Client: My target is a bacterial HicB family protein: MRYKGYTGVVELDEGQGVLFGRVAGLRDVITFQGASVAEAVRAFHESVDDYLDFCASRGEPPQKAYSGRLVVRIDPRLHGELAVRAEASRMSLNALIEKSLETAVRPPAAESPPPPAVKSRPRTKRATR

My starting design is a 63-residue minibinder: QSLIEPFREKIEEAIKRGLKYGEYVLAQVGDNYYKLYIMIKNPKFFRAIQISKEEYERLKAEQ

Predicted structure:
């Protein structure tokens, strides 16, 4: 679900019997929940609005969600293998990479992507996770 | 694994102690440090604003 440029993701919280949600792609954690899809969507909108109001009240720019655009460096052999596989599967390289990353995603608590949070000097190695 | 479980207990305890909008409590989850704030419209919802370790230690010393 999307609202004002933010993406909300939800999962079933079996222990509480609700849909529990978070705004994706931020270092900050912004949560919401609902007993139904409709309620979860409303809670998502409210949480985004409250976050924006909070940032404005403090004179701070709100953190923007990840754009989905990144630059990575990977092993050239892996790059070529992905390109051949994408062609064989009749999909773009970008689509194949995204599909592969979706299946490989770790729990986010320990694995937040470093690139937006780590604007270090150019000599920093890129993550290939 | 739920990202929010470490925050949930801490924010609920703070609400019981009278945490108000605009106030925060400190939390550490793994190697990351946060300021936890409540939402205006529903205090069961919260924000965790990530901060550096240096900022966390400074704020903790002030409390």
């Amino acid at each position: 679900m999307r609202y004002k440029g933010y993406t909300g993701v939800v999962e079933l919280d079996e222990g509480q019997g609700v849909l529990f949600g978070r705004v994706a792609g931020l270092r900050d954690v912004i949560t919401f929940q609902g007993a139904s899809v409709a309620e979860a969507v409303r809670a998502f909108h409210e949480s985004v609005d409250d976050y924006l109001d909070f940032c404005a009240s403090r004179g701070e720019p709100p953190q923007k969600a990840y754009s989905g655009r990144l630059v990575v460096r990977i092993d050239p052999r892996l790059h070529g293998e992905l390109a051949v596989r994408a062609e064989a599967s009749r999909m773009s390289l970008n689509a194949l990479i995204e599909k592969s990353l979706e299946t490989a995603v770790r729990p986010p608590a320990a694995e937040s992507p470093p690139p937006p949070a780590v604007k270090s000097r150019p000599r920093t190695k890129r993550a290939t996770r | 694994q739920s990202l929010i479980e470490p925050f949930r207990e801490k924010i609920e305890e703070a609400i019981k102690r009278g945490l108000k909008y605009g106030e925060y409590v400190l939390a550490q989850v793994g190697d990351n440090y946060y300021k936890l704030y409540i939402m205006i419209k529903n205090p069961k919802f919260f924000r965790a604003i990530q901060i550096s370790k240096e900022e966390y230690e400074r704020l903790k010393a002030e409390q």

How does it sit?

Consultant: It has no reliable predicted placement. All structures and binding outcomes here are computed, not measured. Each mutant carries substitutions in the binder and is compared with the template, the best design so far.

Client: Hypothetically, would Phe46 to Glu with Ile49 to Tyr make binding worse or better?

Consultant: Worse, by prediction. Both sit in the binder's third strand, but neither design docks convincingly, so contacts can't explain it.

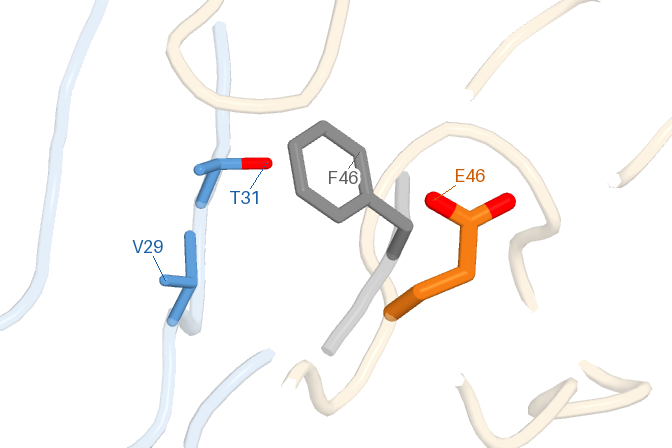
Phe46 to Glu near target Val29 and Thr31, with the old side chain gray, the new orange and target residues blue. Dashes in these pictures mark polar contacts in a single prediction; the text goes by what most predictions agree on, which may be fewer bonds.

Client: Are Phe7 to Leu, Glu12 to Arg and Phe45 to Asn bad news?

Consultant: No, predicted binding rises, and this becomes the template. A defined pose appears. In the first helix, Leu7 rests against target Val29 and Arg12 grazes target Gln16. Loop residue Asn45 meets target Thr31 and Phe32 and hydrogen-bonds to the target's Gln33 backbone. A phenyl ring can't make that bond, which may matter, though credit is shared.

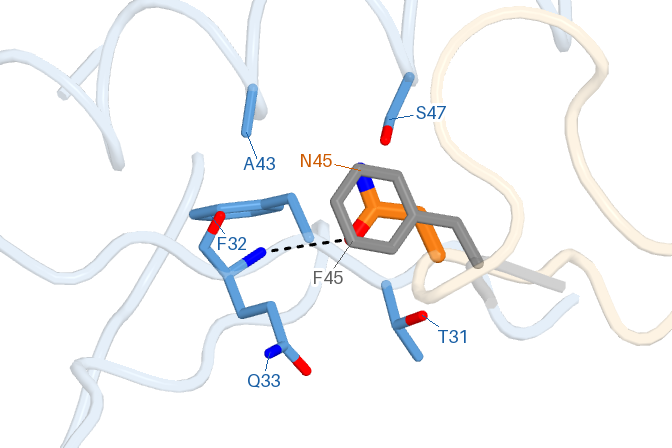
Phe45 to Asn near target Thr31, Phe32 and Gln33.

Client: Is binding preserved, improved or reduced following Ile40 to Lys and Arg47 to Met?

Consultant: Greatly improved in prediction, making this the template. In the third strand, Arg47 pairs with target Asp50 and touches target Phe54. Met gives up the salt bridge but contacts both, plus target Tyr51, suggesting this aromatic patch prefers a flexible, nonpolar chain. Where Ile40 only brushes target Asp50, the binder's loop now bonds to it through the backbones of Lys40 and Lys41.

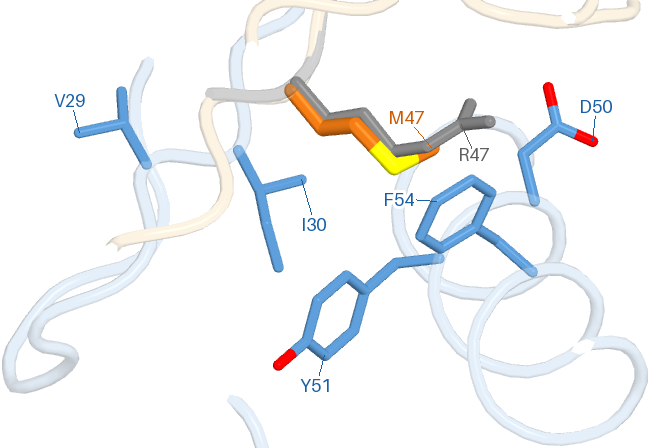
Arg47 to Met near target Asp50, Tyr51 and Phe54.

Client: What's the likely effect of Asn45 to Tyr, Phe46 to Gln and Gln50 to Arg?

Consultant: A large predicted loss. Tyr45 lacks the bond to target Gln33. Gln46 keeps its backbone bonds to target Thr31 but loses the ring's packing, and Arg50, in the third strand, brings positive charge beside target Arg27. Any could contribute.

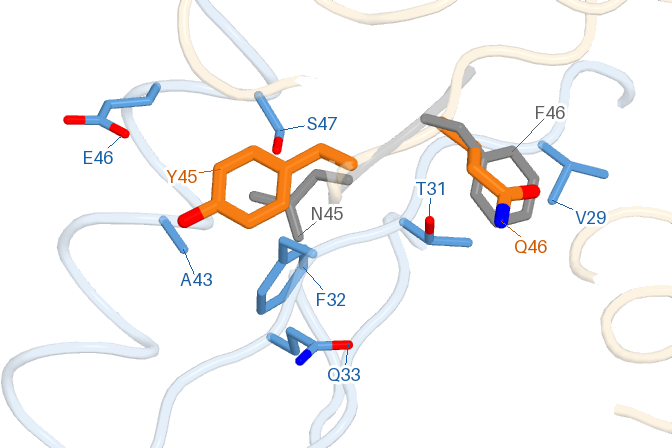
Asn45 to Tyr and Phe46 to Gln near target Thr31, Phe32 and Gln33.

Client: Can I order Pro6 to Phe with Gln50 to Glu without losing binding?

Consultant: Binding is expected to hold steady, and the template stays. Helix position 6 makes no lasting contact either way. Glu50 adds a salt bridge to target Arg27, without evident net benefit.

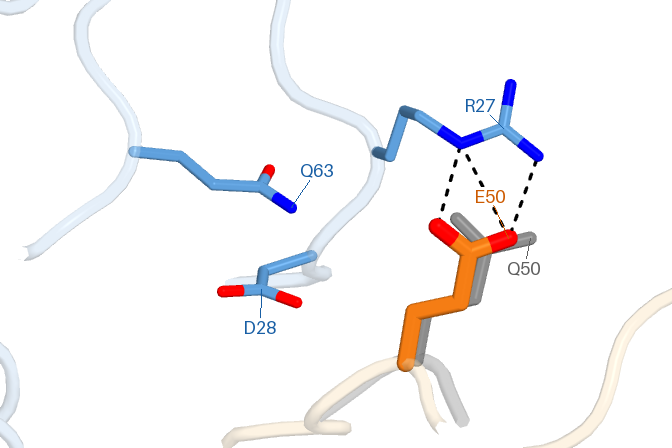
Gln50 to Glu near target Arg27 and Asp28.

Client: Say whether Lys41 to His, Asn45 to His and Met47 to Val raise binding.

Consultant: They don't; predicted binding falls sharply. His41 and His45 add hydrogen bonds to target Asp50 and Ser47, respectively. But the shorter Val47 reaches only target Tyr51, and binder Lys40 loses its bond to target Asp50. Those losses may outweigh the additions.

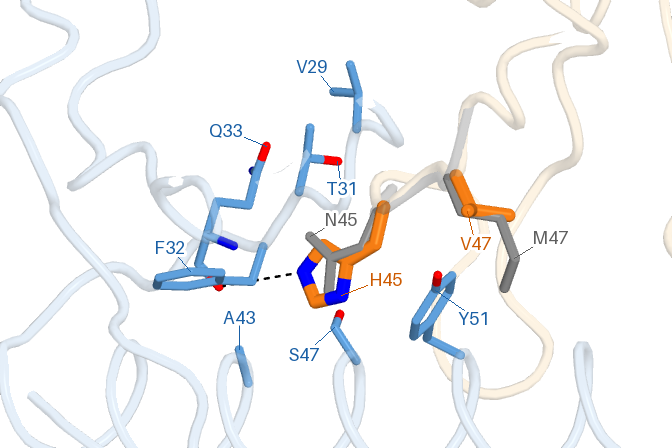
Asn45 to His and Met47 to Val near target Gln33, Ser47 and Tyr51.

Client: Would Ile4 to Val, Lys41 to Ser and Gln50 to Val make binding worse or better?

Consultant: Better, as modelled, and all three enter the template. In the first helix, Val4 keeps target Phe20 and Arg22 and adds target Val29. Ser41 retains the backbone bond to target Asp50 and adds another through its hydroxyl, plausibly steadying the loop. Val50 makes the same contacts as Gln.

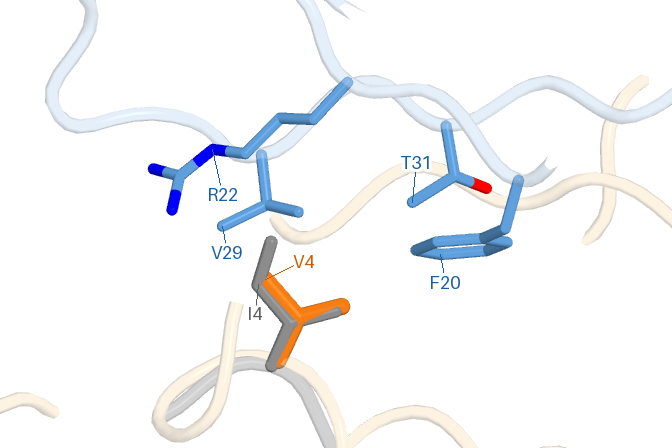
Ile4 to Val near target Phe20, Arg22 and Val29, with the old binder laid onto the new pose.

Client: Real talk, are Gln1 to Met, Asp31 to Glu and Met47 to Arg bad news?

Consultant: Yes, predicted binding suffers badly. Met1 spreads beyond target Glu11 onto neighboring residues, while Glu31 loses a faint loop contact with target Pro107. Arg47 regains its salt bridge but abandons target Tyr51, and binder Ser41 loses both bonds to target Asp50. Charge pairing seems a poor exchange here.

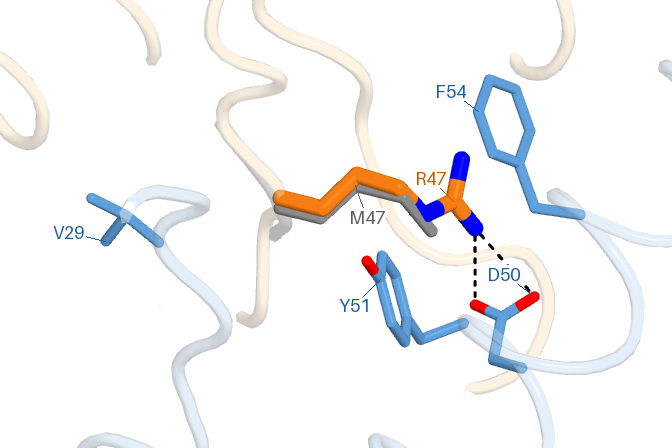
Met47 to Arg near target Asp50, Tyr51 and Phe54.

Client: Is binding preserved, improved or reduced with Met39 to Asp, Asn45 to Phe and Val50 to Leu?

Consultant: Much reduced, in prediction. Loop residue Met39 lies against target Ile30 and Ser47; Asp bonds to that serine but loses the isoleucine and puts negative charge near target Asp50. Phe45 can't hydrogen-bond to target Gln33 as Asn does. Leu50 keeps valine's contacts.

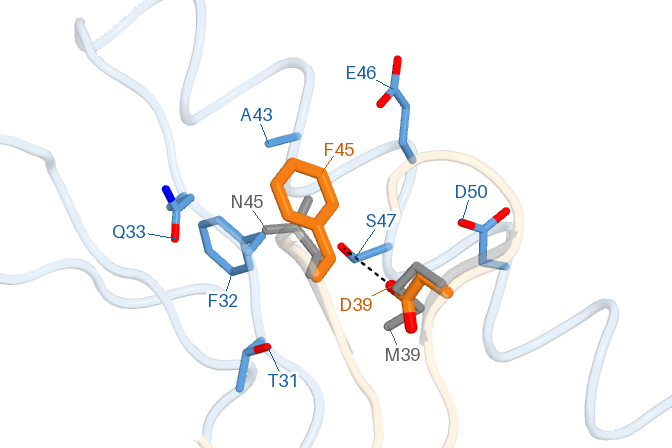
Asn45 to Phe and Met39 to Asp near target Gln33, Ser47 and Asp50.

Client: What should I expect from Lys40 to Tyr, Asn45 to Tyr and Ala48 to Tyr?

Consultant: A large computed loss, with no dependable pose. The template's Ala48 pairs backbone to backbone with target Val29. Three bulky rings may crowd this strand and the preceding loop, but there are no contacts to confirm that.

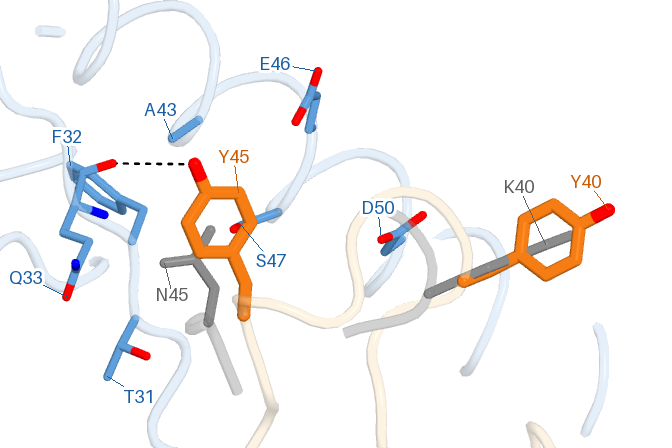
Asn45 to Tyr and Lys40 to Tyr near target Gln33 and Asp50.

Client: Can I order Asn45 to Tyr, Met47 to Lys and Ala48 to Ile without worry?

Consultant: No, predicted binding drops steeply. Tyr45 keeps the bond to target Gln33 this time but leaves target Thr31. Lys47 keeps the aromatic contacts and pairs with target Asp50, though burying its charge may be costly. Ile48 still meets target Val29, while binder Val4 and Leu7 lose it, perhaps pushed away.

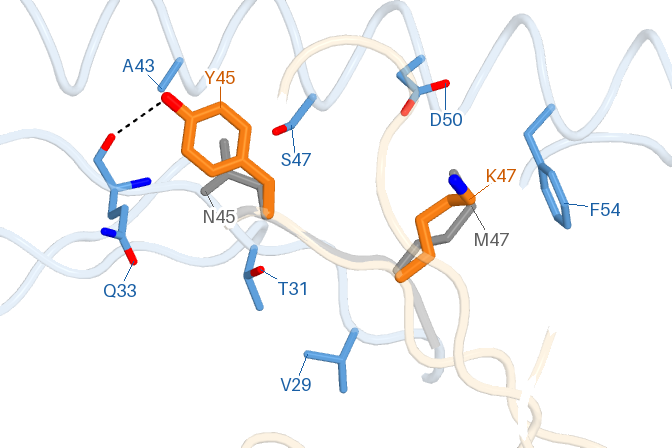
Asn45 to Tyr and Met47 to Lys near target Gln33, Asp50 and Phe54.

Client: Say whether Ile49 to Tyr with Val50 to Arg raises binding.

Consultant: It doesn't; it lowers predicted binding. Tyr49 keeps target Phe54 but trades packing against target Tyr51 for a hydrogen bond to target Glu60. Arg50 again sits beside target Arg27, where repulsion is plausible.

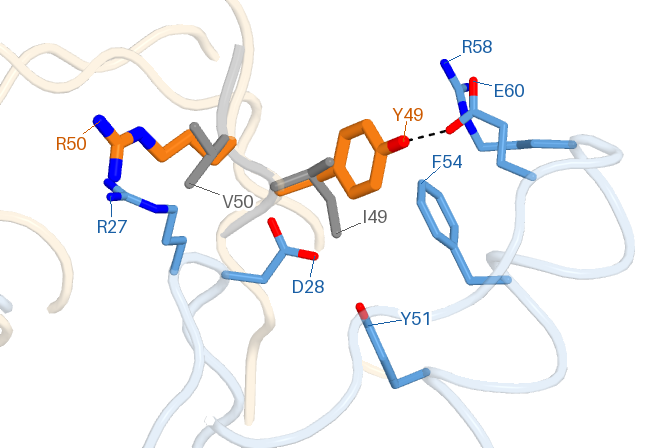
Ile49 to Tyr and Val50 to Arg near target Arg27, Tyr51 and Glu60.

Client: Hypothetically, would Tyr37 to Arg with Ala48 to Met bind worse or better?

Consultant: Far worse, by prediction. In the second strand, Arg37 keeps target Phe54 but loses tyrosine's hydrogen bond to target Arg58. Met48 preserves the strand pairing, yet binder Val4 and Leu7 again lose target Val29, suggesting that a larger residue at 48 displaces the helix.

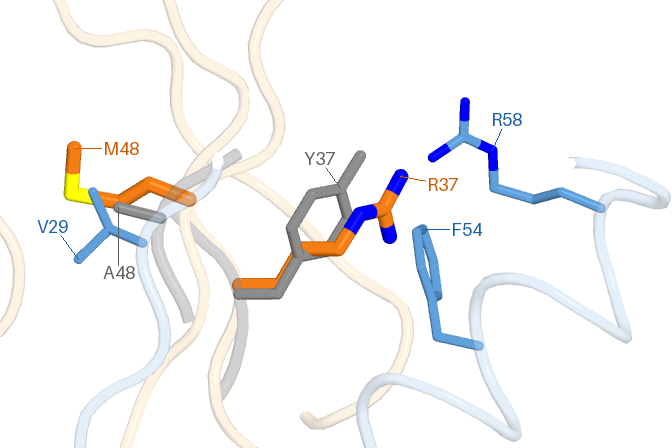
Ala48 to Met and Tyr37 to Arg near target Val29, Phe54 and Arg58.

Client: Are Gln1 to Asn, Tyr37 to Val and Lys44 to Arg bad news?

Consultant: No, the prediction is neutral, and the template stays. Asn1 loosens contact with target Glu11, and loop position 44 still only skims target Gln33. Val37 keeps target Phe54 without bonding to target Arg58, so that bond looks dispensable.

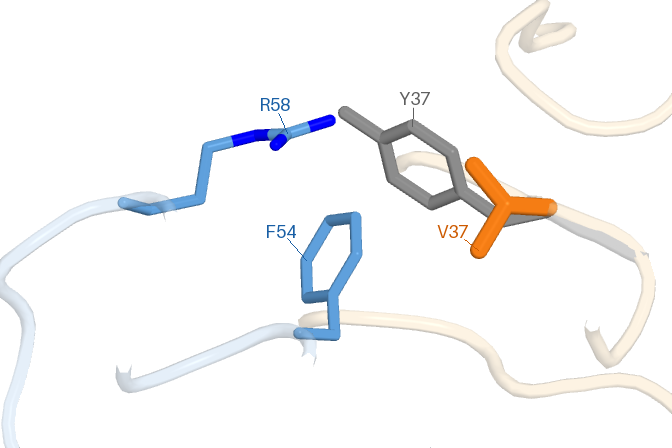
Tyr37 to Val near target Phe54 and Arg58.

Client: Is binding preserved, improved or reduced following Gln1 to Leu, Asp31 to Gln and Ile49 to Leu?

Consultant: Preserved, as modelled, with no change of template. Leu1 still touches target Glu11, and Gln31 loses only the glancing contact with target Pro107. Leu49, similar to Ile in size and chemistry, keeps target Tyr51 and Phe54 and adds target Asp28.

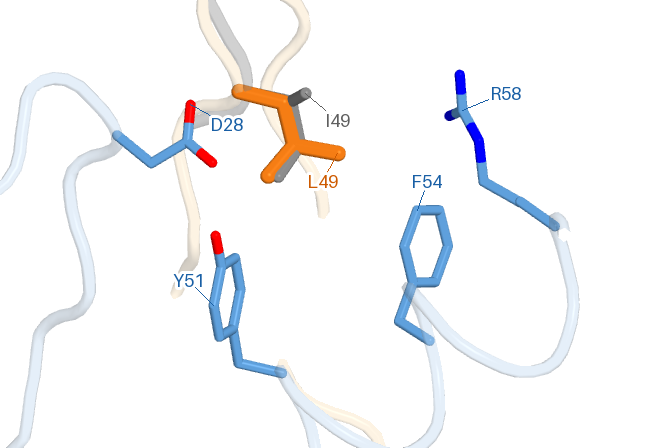
Ile49 to Leu near target Asp28, Tyr51 and Phe54.

Client: What's the likely effect of Ser41 to Asn, Asn45 to Phe and Met47 to Arg?

Consultant: A large predicted loss. Asn41 loses serine's hold on target Glu46 and Asp50, Phe45 loses target Thr31 and the bond to target Gln33, and Arg47 again exchanges target Tyr51 for a salt bridge. Their shares can't be separated.

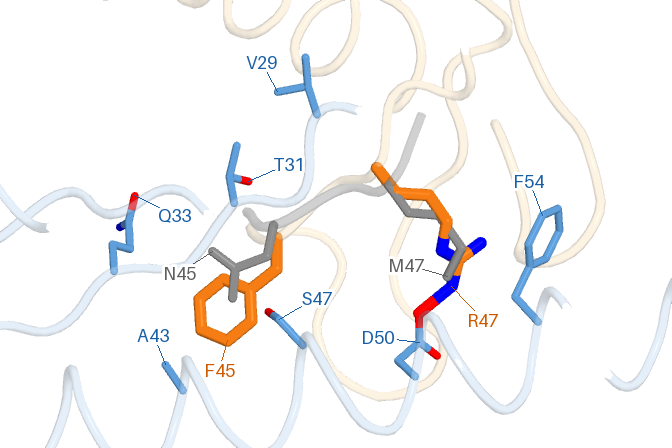
Asn45 to Phe and Met47 to Arg near target Gln33, Asp50 and Phe54.

Client: Can I order Gln1 to Met, Lys35 to Ala and Asn45 to Pro without losing binding?

Consultant: No, binding is expected to drop. Ala35 removes a second-strand positive charge near target Arg58, but Met1 finds no stable partner here. Pro45, lacking a hydrogen-bond donor, keeps only target Phe32, which may explain the decline.

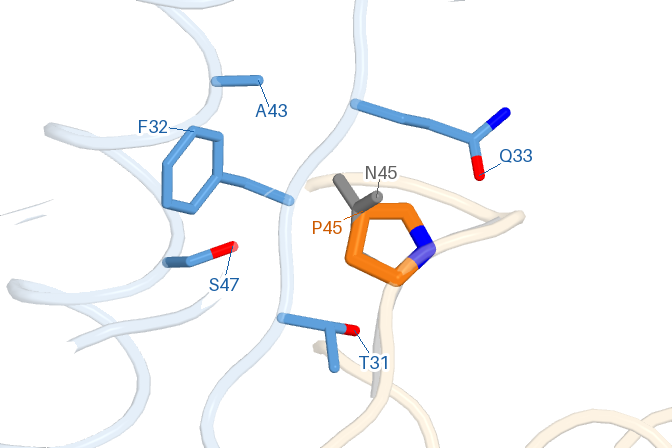
Asn45 to Pro near target Thr31, Phe32 and Gln33.

Client: Which design is best overall?

Consultant: The template carrying Val4, Leu7, Arg12, Lys40, Ser41, Asn45, Met47 and Val50. Its interface is confidently modelled, and its predicted binding is far better than the start's.

Its sequence is: QSLVEPLREKIREAIKRGLKYGEYVLAQVGDNYYKLYIMKSNPKNFMAIVISKEEYERLKAEQ

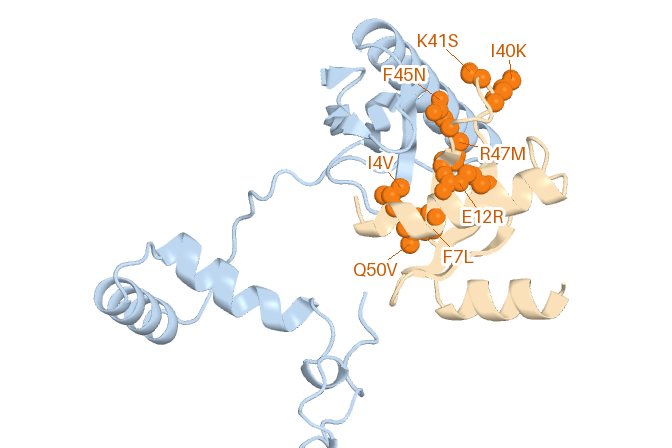
The final complex, with the target pale blue, the binder pale orange and side chains that differ from the start as orange spheres.

Client: What does this target want from a binder?

Consultant: The predictions favor a strand, binder positions 46 to 50, making backbone bonds with target Asp28, Val29 and Thr31. They favor Met47 and Ile or Leu at 49 against target Tyr51 and Phe54, and a small Ala48, apparently leaving room for nonpolar Val4 and Leu7 around target Val29. In the binder's loop, they favor nonpolar Met39 on target Ile30, Lys40 and Ser41 bonding to target Asp50, and Asn45 reaching both target Thr31 and the target's Gln33 backbone.

They disfavor binders with rings at 45, charged or short chains at 47, bulk at 48, or like charges beside target Arg27 and Asp50. Since every mutant combines substitutions, each preference remains an inference.